# Nanobody replacements at the surface of a UPF0102 protein

The target was EBY57_06105, a UPF0102 protein from Actinomycetota, possibly represented here by a single domain.

Target sequence: MADSYRRGVLAERRVALNYQRCGFVVLERNWRCRAGELDLIVARDSTLVIVEVKWRRSAHFGGPAAAVTETKQSRMRAATAIWLAEHPEWSQRDDVAMRFDVAAVTGGEINILESAF

Starting nanobody, 113 residues: QVQLQESGGGLVQPGGSLRLSCAASGTFIRLLILGWYRQAPGKERELVASIADEDITNYAESVEGRFTISRDNVKNTLYLQMNSLKPEDTAMYYCRDLFRGSWGQGTQVTVSS

Here is the predicted structure of the unmutated complex.
């Protein structure tokens, strides 16, 4: 448990750095509300990205790590709605677009599936 | 890709009611975060109400208790029931897909005697 938790934290940190290298700013890490948890929220210009980070010990169990269950997708959409209600600086802008990305971390590699759902 | 079309606006007296509709096409509305925005003359556009999965709803403080957002997933239509209307509710009302940023064309609501 502690080792898996620590690896999950490191994976999320590496993903955040990956987005930062691409010009994104991290707005939230492990944000929680009554509907669930969002791993990362990042922004660049008028784009908000909610990122689900999936860590796997290796690719040997792998098909794409991109799949997010319908239940998880539903919870992420609900949590995002709550976040937007709390952040009028984003929800009131008329130029903002959002997407859900999945970042699959396997070994030393990060693979981003943009607009995964 | 998502197309949104509002209807139901009009002229109403203070204290009256209106129900706005927003017909969506191009996707299922249950998969969206949808909202109603309004823009009064000389003011910034503001989020009035939003709805998402699990029927999570949020309201601007100025309309809470008077407006109700809802949706019909079979008709693929978003609604805003507006009760106890006030002159300050006068605005162009828009529905929006908050993810892709798509907007409807707007429907005018005017509250005047």
């Amino acid at each position: 448990m502690a080792d898996s938790y620590r690896r999950g934290v490191l994976a999320e940190r590496r993903v955040a750095l990956n987005y930062q290298r691409c010009g994104f700013v991290v707005l939230e890490r492990n944000w929680r509300c009554r509907a669930g948890e969002l791993d990362l929220i990042v922004a660049r210009d008028s784009t908000l990205v909610i990122v689900e980070v999936k860590w796997r010990r290796s690719a040997h169990f792998g098909g794409p790590a991109a799949a997010v269950t319908e239940t998880k997708q539903s919870r992420m959409r609900a949590a995002t709605a709550i976040w937007l209600a709390e952040h009028p600086e984003w929800s009131q802008r008329d130029d903002v677009a959002m997407r859900f990305d999945v970042a699959a971390v396997t070994g030393g590699e990060i693979n981003i599936l943009e607009s995964a759902f | 890709q998502v197309q949104l079309q509002e209807s139901g606006g009009g002229l109403v007296q203070p204290g009256g009611s209106l129900r706005l509709s927003c017909a969506a096409s191009g996707t299922f509305i249950r998969l969206l975060i949808l909202g109603w925005y309004r823009q009064a003359p000389g003011k910034e556009r503001e989020l009035v109400a939003s709805i998402a999965d699990e029927d999570i709803t949020n309201y601007a403080e100025s309309v809470e208790g008077r407006f109700t957002i809802s949706r019909d997933n079979v008709k693929n239509t978003l609604y805003l029931q507006m009760n106890s209307l006030k002159p300050e509710d006068t605005a162009m009302y828009y529905c929006r897909d908050l993810f892709r940023g798509s907007w409807g064309q707007g429907t005018q609501v005017t509250v005047s005697s």

The target site comprised a helical face from S74 to A85, a stretch from S91 to V96, and a strand carrying M98 and F100, with R34 nearby. Numbering runs sequentially along each chain rather than following an antibody scheme. All structures and binding outcomes were computed, and none was measured. Each variant was built on, and compared with, the best design so far, called the working design.

## CDR1 and CDR2 along the helix

L31R with A52I, versus the starting design: predicted to bind much more weakly. Binder L31 had only grazed target R77, and binder A52 had sat lightly against target R77, A78 and A81. The variant could not be placed reliably on the target. Charge repulsion at 31 or crowding at 52 could have been responsible, but the two were not separated, and neither was kept.

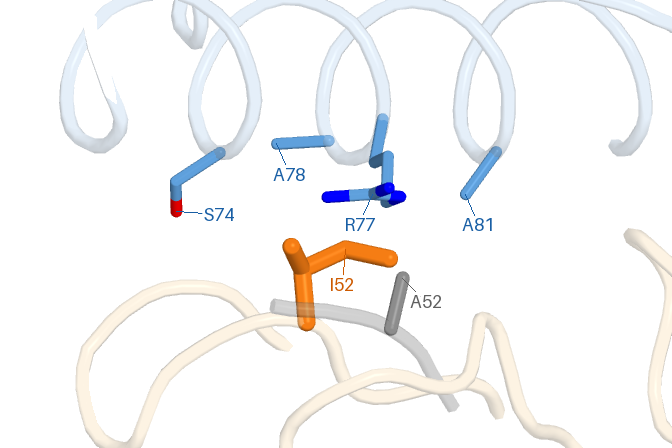
A52I beside target S74, R77, A78 and A81, with the old side chain gray, the new one orange and target residues blue. In every panel, a dashed line is a polar contact in that particular model; some don't hold up in repeat predictions, and the text doesn't count them.

The E54L and R100S variant was expected to bind more tightly than the working design. Binder E54 had hydrogen-bonded to target S74, whereas leucine lay against target S74, R75 and A78. Binder position 100 only brushed target A97 before and after, and binder R30 came near the like-charged target R77. Wider nonpolar contact with the helix plausibly helped, although the leucine was not tested alone. Both replacements were carried forward.

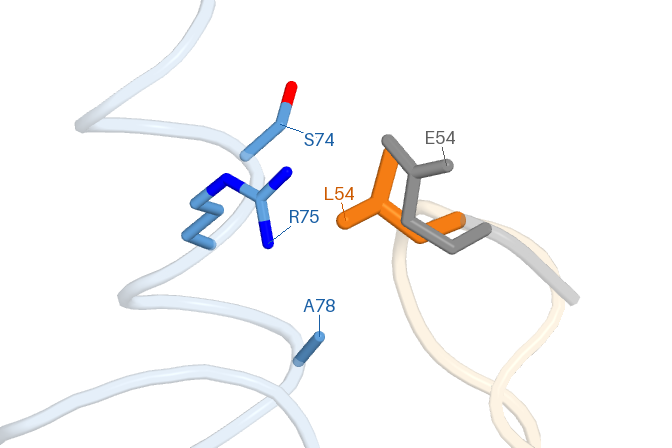
E54L beside target S74, R75 and A78.

## CDR3 at the strand, with neighboring CDR2 positions

Predicted binding under L98F was improved. The binder's leucine had made only glancing contact with target L84 and V96 to M98. Phenylalanine packed against target L84 and S91, and binder Y37 also settled against that serine, while binder R96 lost its packing on target D94. The larger ring probably filled the space between helix and strand more fully. F98 joined the working design.

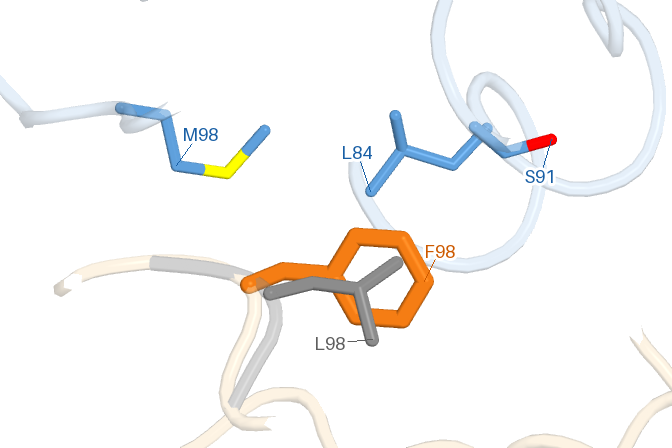
L98F beside target L84, S91 and M98.

The variant with I56T and F99I was predicted to be affinity-enhancing. Binder T56 covered target A78 and I82, as isoleucine had. Binder I99 kept phenylalanine's backbone hydrogen bond to target M98 and its packing on target M98 and F100. Elsewhere, binder I33 regained contact with target R77. These similar contacts did not explain the gain or assign it to either replacement. Both were retained.

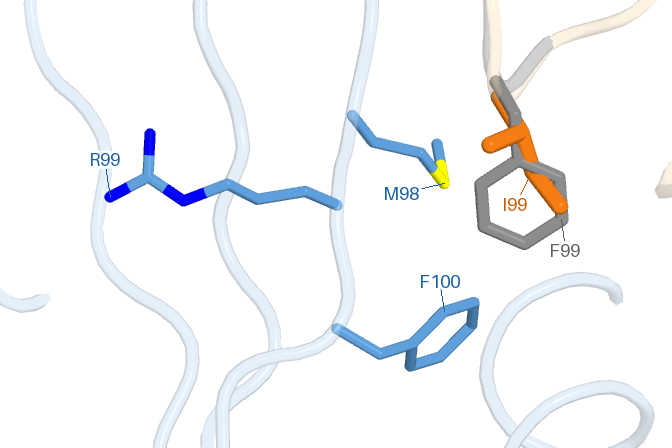
F99I beside target M98, R99 and F100.

F98G was probably a much worse binder, according to the prediction. Binder F98 had packed on target L84 and S91 and by now formed a backbone hydrogen bond with target M98. Glycine lost all of this and merely skimmed target V96 to M98. Removing the ring likely left a gap and loosened the loop, so F98 stayed.

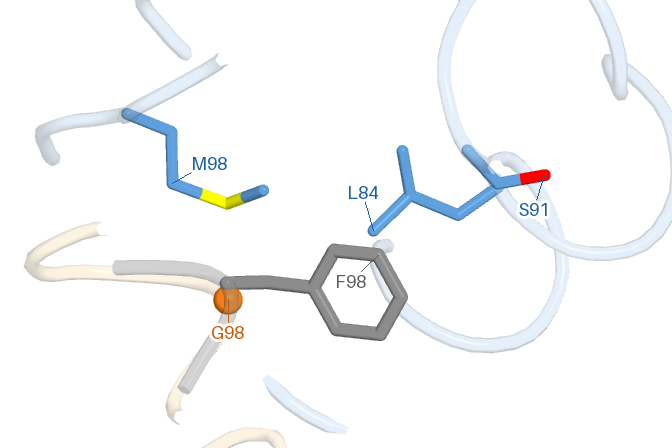
F98G beside target L84, S91 and M98.

In a word, the prediction for T57L with F98L was neutral. Binder T57 had lightly touched target R34, and its replacement found no stable partner. Binder L98 retained target L84 but lost S91 and the backbone bond to M98. Binder R96 gained a hydrogen bond to the backbone of target D94, while binder R45 lost its salt bridge to that residue. Leucine at 98 thus seemed tolerable here, though the contacts left unclear why undoing L98F cost nothing evident. The working design was unchanged.

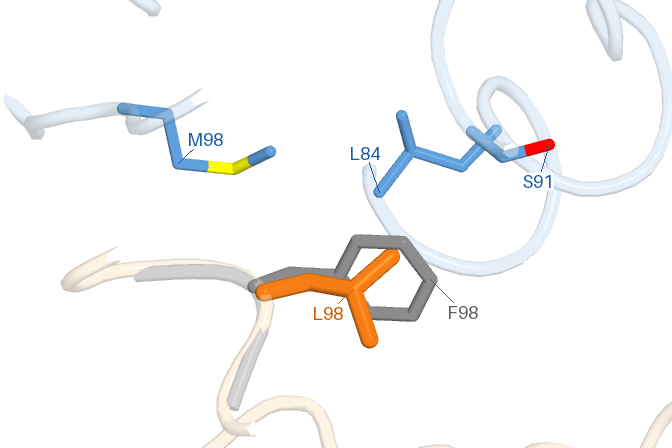
F98L beside target L84, S91 and M98.

## The CDR2 tip and its partners across the interface

L54I with F98N, versus the working design: predicted to be weaker. Binder I54 lost leucine's steady contact with target S74, R75 and A78. Binder N98 still reached target L84 but gave up S91 and the backbone bond to M98. New hydrogen bonds from binder R45 and L47 to target Q92, involving the backbone, apparently did not compensate. Branching near the backbone at 54 or a polar amide beside target L84 may have hurt, and the pair was dropped.

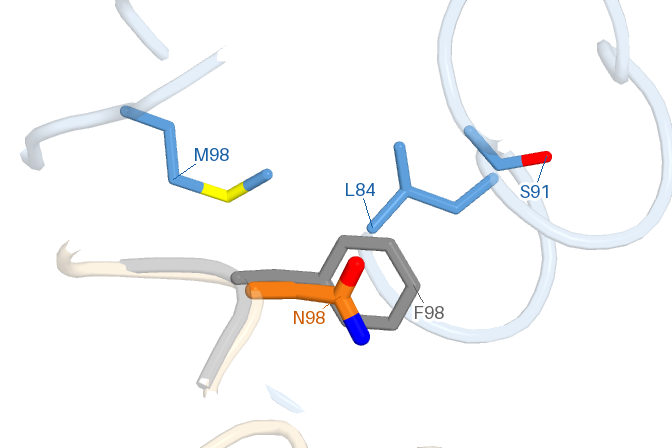
F98N beside target L84, S91 and M98.

The D53S and N58A variant was expected to bind about as well as the working design. Binder D53 had hydrogen-bonded to target S74 and formed a salt bridge with target R77. Serine lost the bridge but bonded to the backbone of target S74 and A78, while binder A58 retained little of asparagine's contact with target A85. Binder L31 gained a backbone hydrogen bond with target R77, and binder R30 moved away from that arginine. These shifts may have offset the losses, but the variant was not adopted.

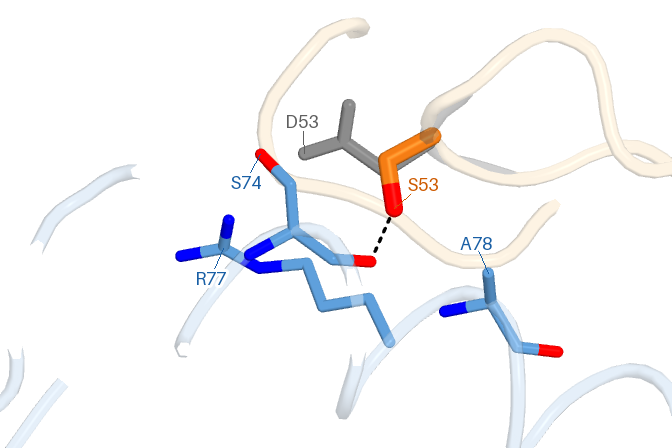
D53S beside target S74, R77 and A78.

Predicted binding under L54W with F98V was severely impaired. Binder W54 kept target S74 and R75 but missed A78. Binder V98 only grazed target L84, V96 and M98, losing the ring's packing and the backbone bond. Valine may have been too short, or tryptophan awkward against the helix. Neither was kept.

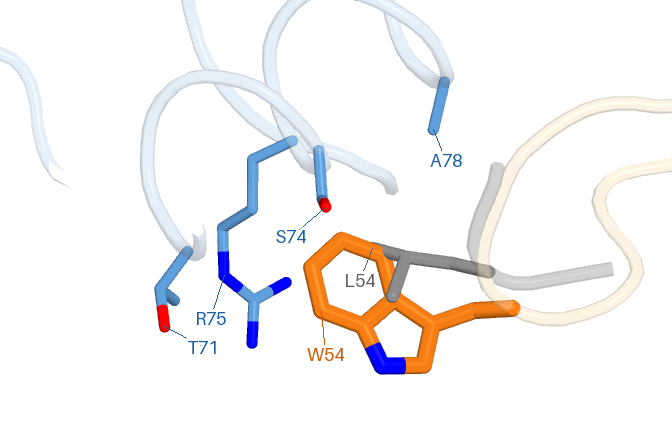
L54W beside target T71, S74, R75 and A78.

The variant with D53Y and F98L was predicted to be strongly affinity-lowering. It gave no dependable bound structure, so the fate of binder D53's bonds to target S74 and R77 could not be read. Since leucine at 98 had been tolerated earlier, the bulky tyrosine was the likelier cause. The pair was discarded.

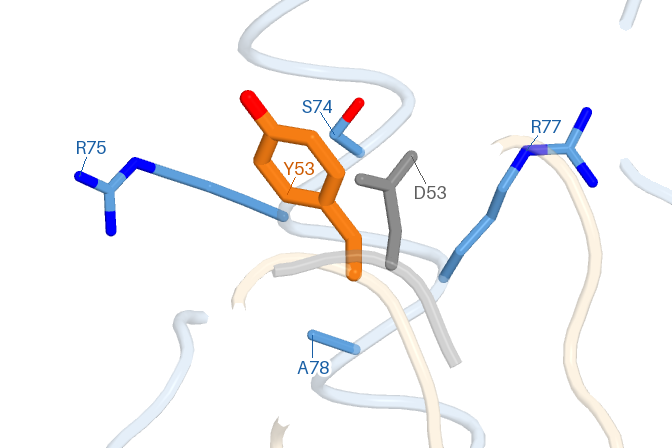
D53Y beside target S74, R75, R77 and A78.

D53L with F98Y was computed to be, in all likelihood, a far poorer binder. Again no trustworthy complex emerged. Leucine removed the binder's polar group facing target S74 and R77, and tyrosine added a hydroxyl to the ring that had rested on target L84 and S91. Their effects could not be separated, and both were set aside.

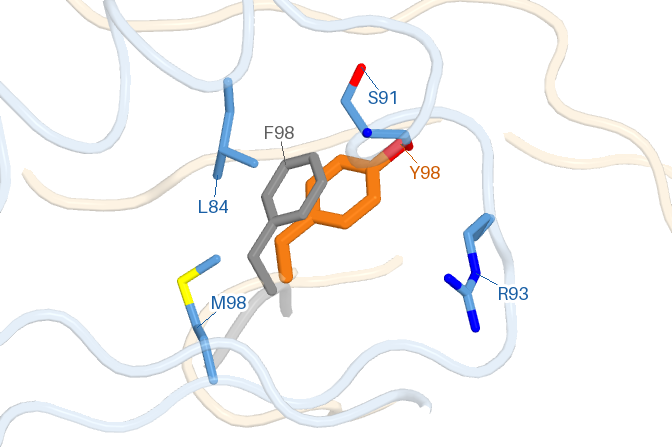
F98Y beside target L84, S91, R93 and M98.

Summed up in a word, predicted binding with L54I and I99P was worse. Binder I54 reached target R75 and A78 but not S74. Binder P99 kept the backbone bond and packing with target M98, presumably bonding through its carbonyl, but lost target F100. Each position therefore covered less surface, which may explain the decline despite added packing of binder F98 on target M98. L54 and I99 remained.

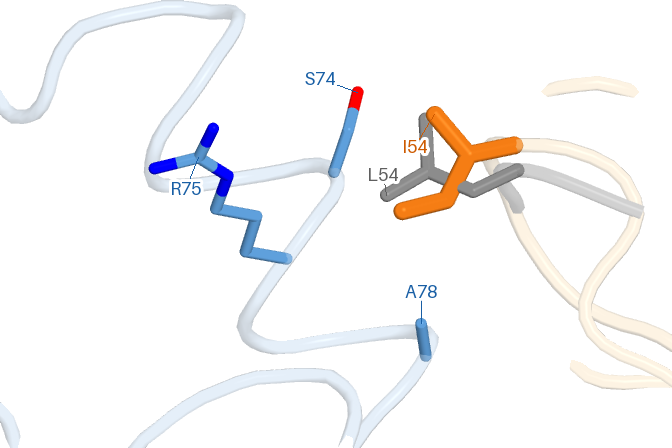
L54I beside target S74, R75 and A78.

## CDR2 across the helical face

D53S with N58V, versus the working design: equivalent in predicted binding. Binder S53 rested on target S74 without aspartate's hydrogen bond or salt bridge. Binder V58 added target I82 to the existing A85 contact, and binder L31 and T57 gained backbone hydrogen bonds with target R77 and R34, respectively. The salt bridge again appeared dispensable when the substitute was small. The working design stood.

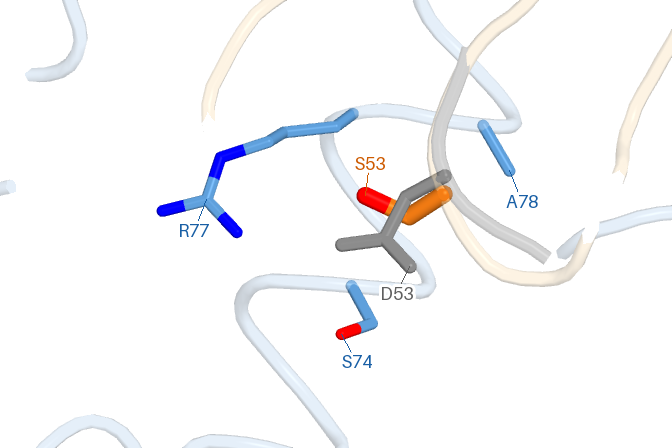
D53S beside target S74, R77 and A78.

The N58A variant was expected to bind as well as the working design. Shortening this binder side chain left only a faint touch on target A85, with no other contact changes. The asparagine's packing therefore seemed to contribute little, though with no gain from removing it, N58 was retained.

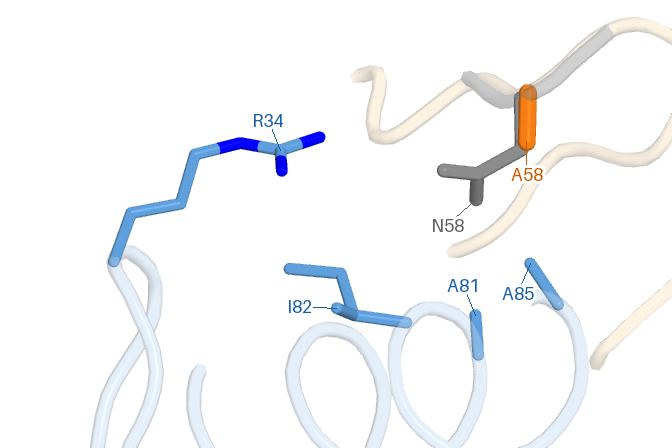
N58A beside target R34, A81, I82 and A85.

Predicted binding under D53Y alone was sharply impaired. Binder Y53 lay against target S74 but lost the hydrogen bond to it and the salt bridge to target R77. Neighboring binder L54 also lost target S74 and R75. Because serine had been tolerated, bulk that dislodged the CDR2 tip was a better explanation than lost charge alone. D53 stayed.

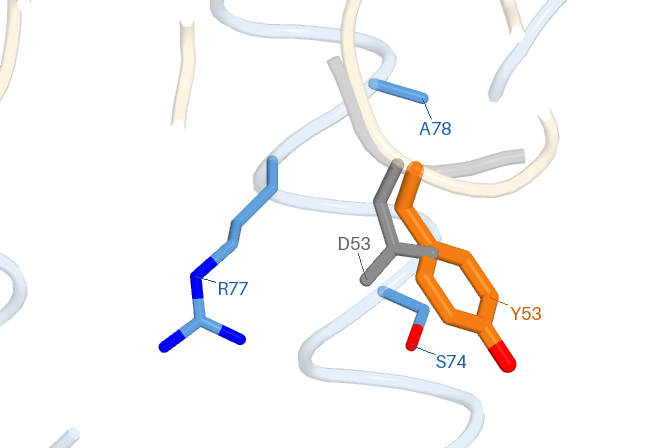
D53Y beside target S74, R77 and A78.

## The CDR3 base and the target loop

The variant with N58Q and R96E was predicted to lower affinity greatly. Binder Q58 kept the contact with target A85. Binder R96 had hydrogen-bonded to the backbone of target S91, R93 and V96, whereas glutamate barely reached S91 and V96. Binder W103 also lost its bond to the backbone of target D94. Glutamate cannot donate hydrogen bonds to backbone carbonyls and would sit near the acidic target D94 and D95, making it the probable, though unisolated, cause. Neither replacement was kept.

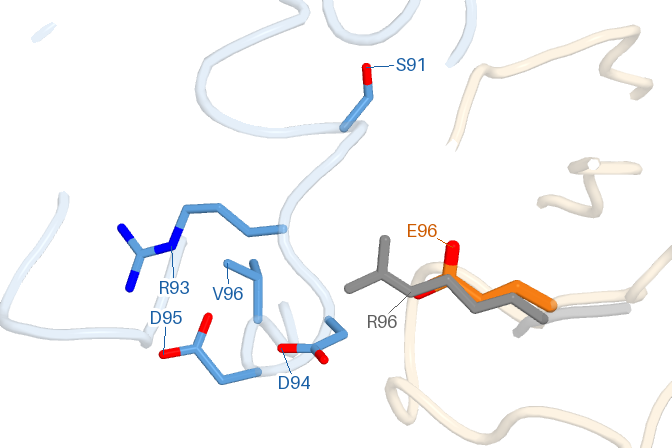
R96E beside target S91, R93, D94, D95 and V96.

## What the target favored

The best design carried E54L, I56T, L98F, F99I and R100S. It was predicted to bind far better than the starting nanobody, with a confidently modeled interface.

Final sequence: QVQLQESGGGLVQPGGSLRLSCAASGTFIRLLILGWYRQAPGKERELVASIADLDTTNYAESVEGRFTISRDNVKNTLYLQMNSLKPEDTAMYYCRDFISGSWGQGTQVTVSS

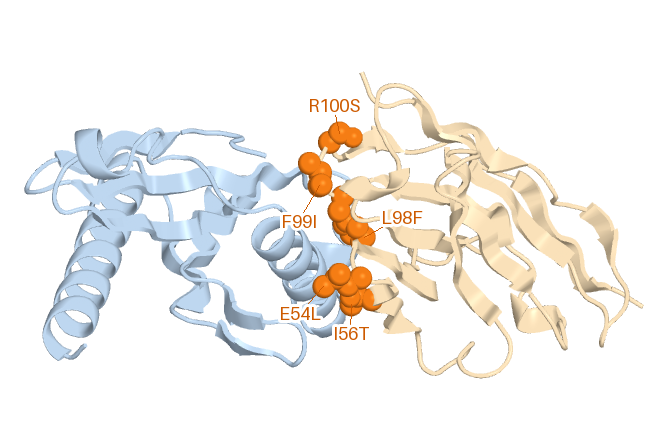
The whole final complex, with the target pale blue, the binder pale orange and side chains that differ from the start as orange spheres.

Along the target helix, the predictions favored a compact polar residue at binder 53, either aspartate or serine, and leucine at 54 across target S74, R75 and A78. Binder I33 and T56 covered more of this face, while position 58 accepted asparagine, alanine or valine.

At the target loop and strand, they favored binder R96 for backbone hydrogen bonding, supported by framework Y37, R45 and W103. They also favored a sizable hydrophobic side chain at binder 98, preferably phenylalanine, against target L84 and S91, and isoleucine at 99 against target M98 and F100.

The clearest predicted liabilities were tyrosine at binder 53 and glycine at 98. With less certainty, since they appeared only in pairs, the predictions also argued against R31, I52, L53, I54 or W54, E96, N98, V98 or Y98, and P99 in the binder.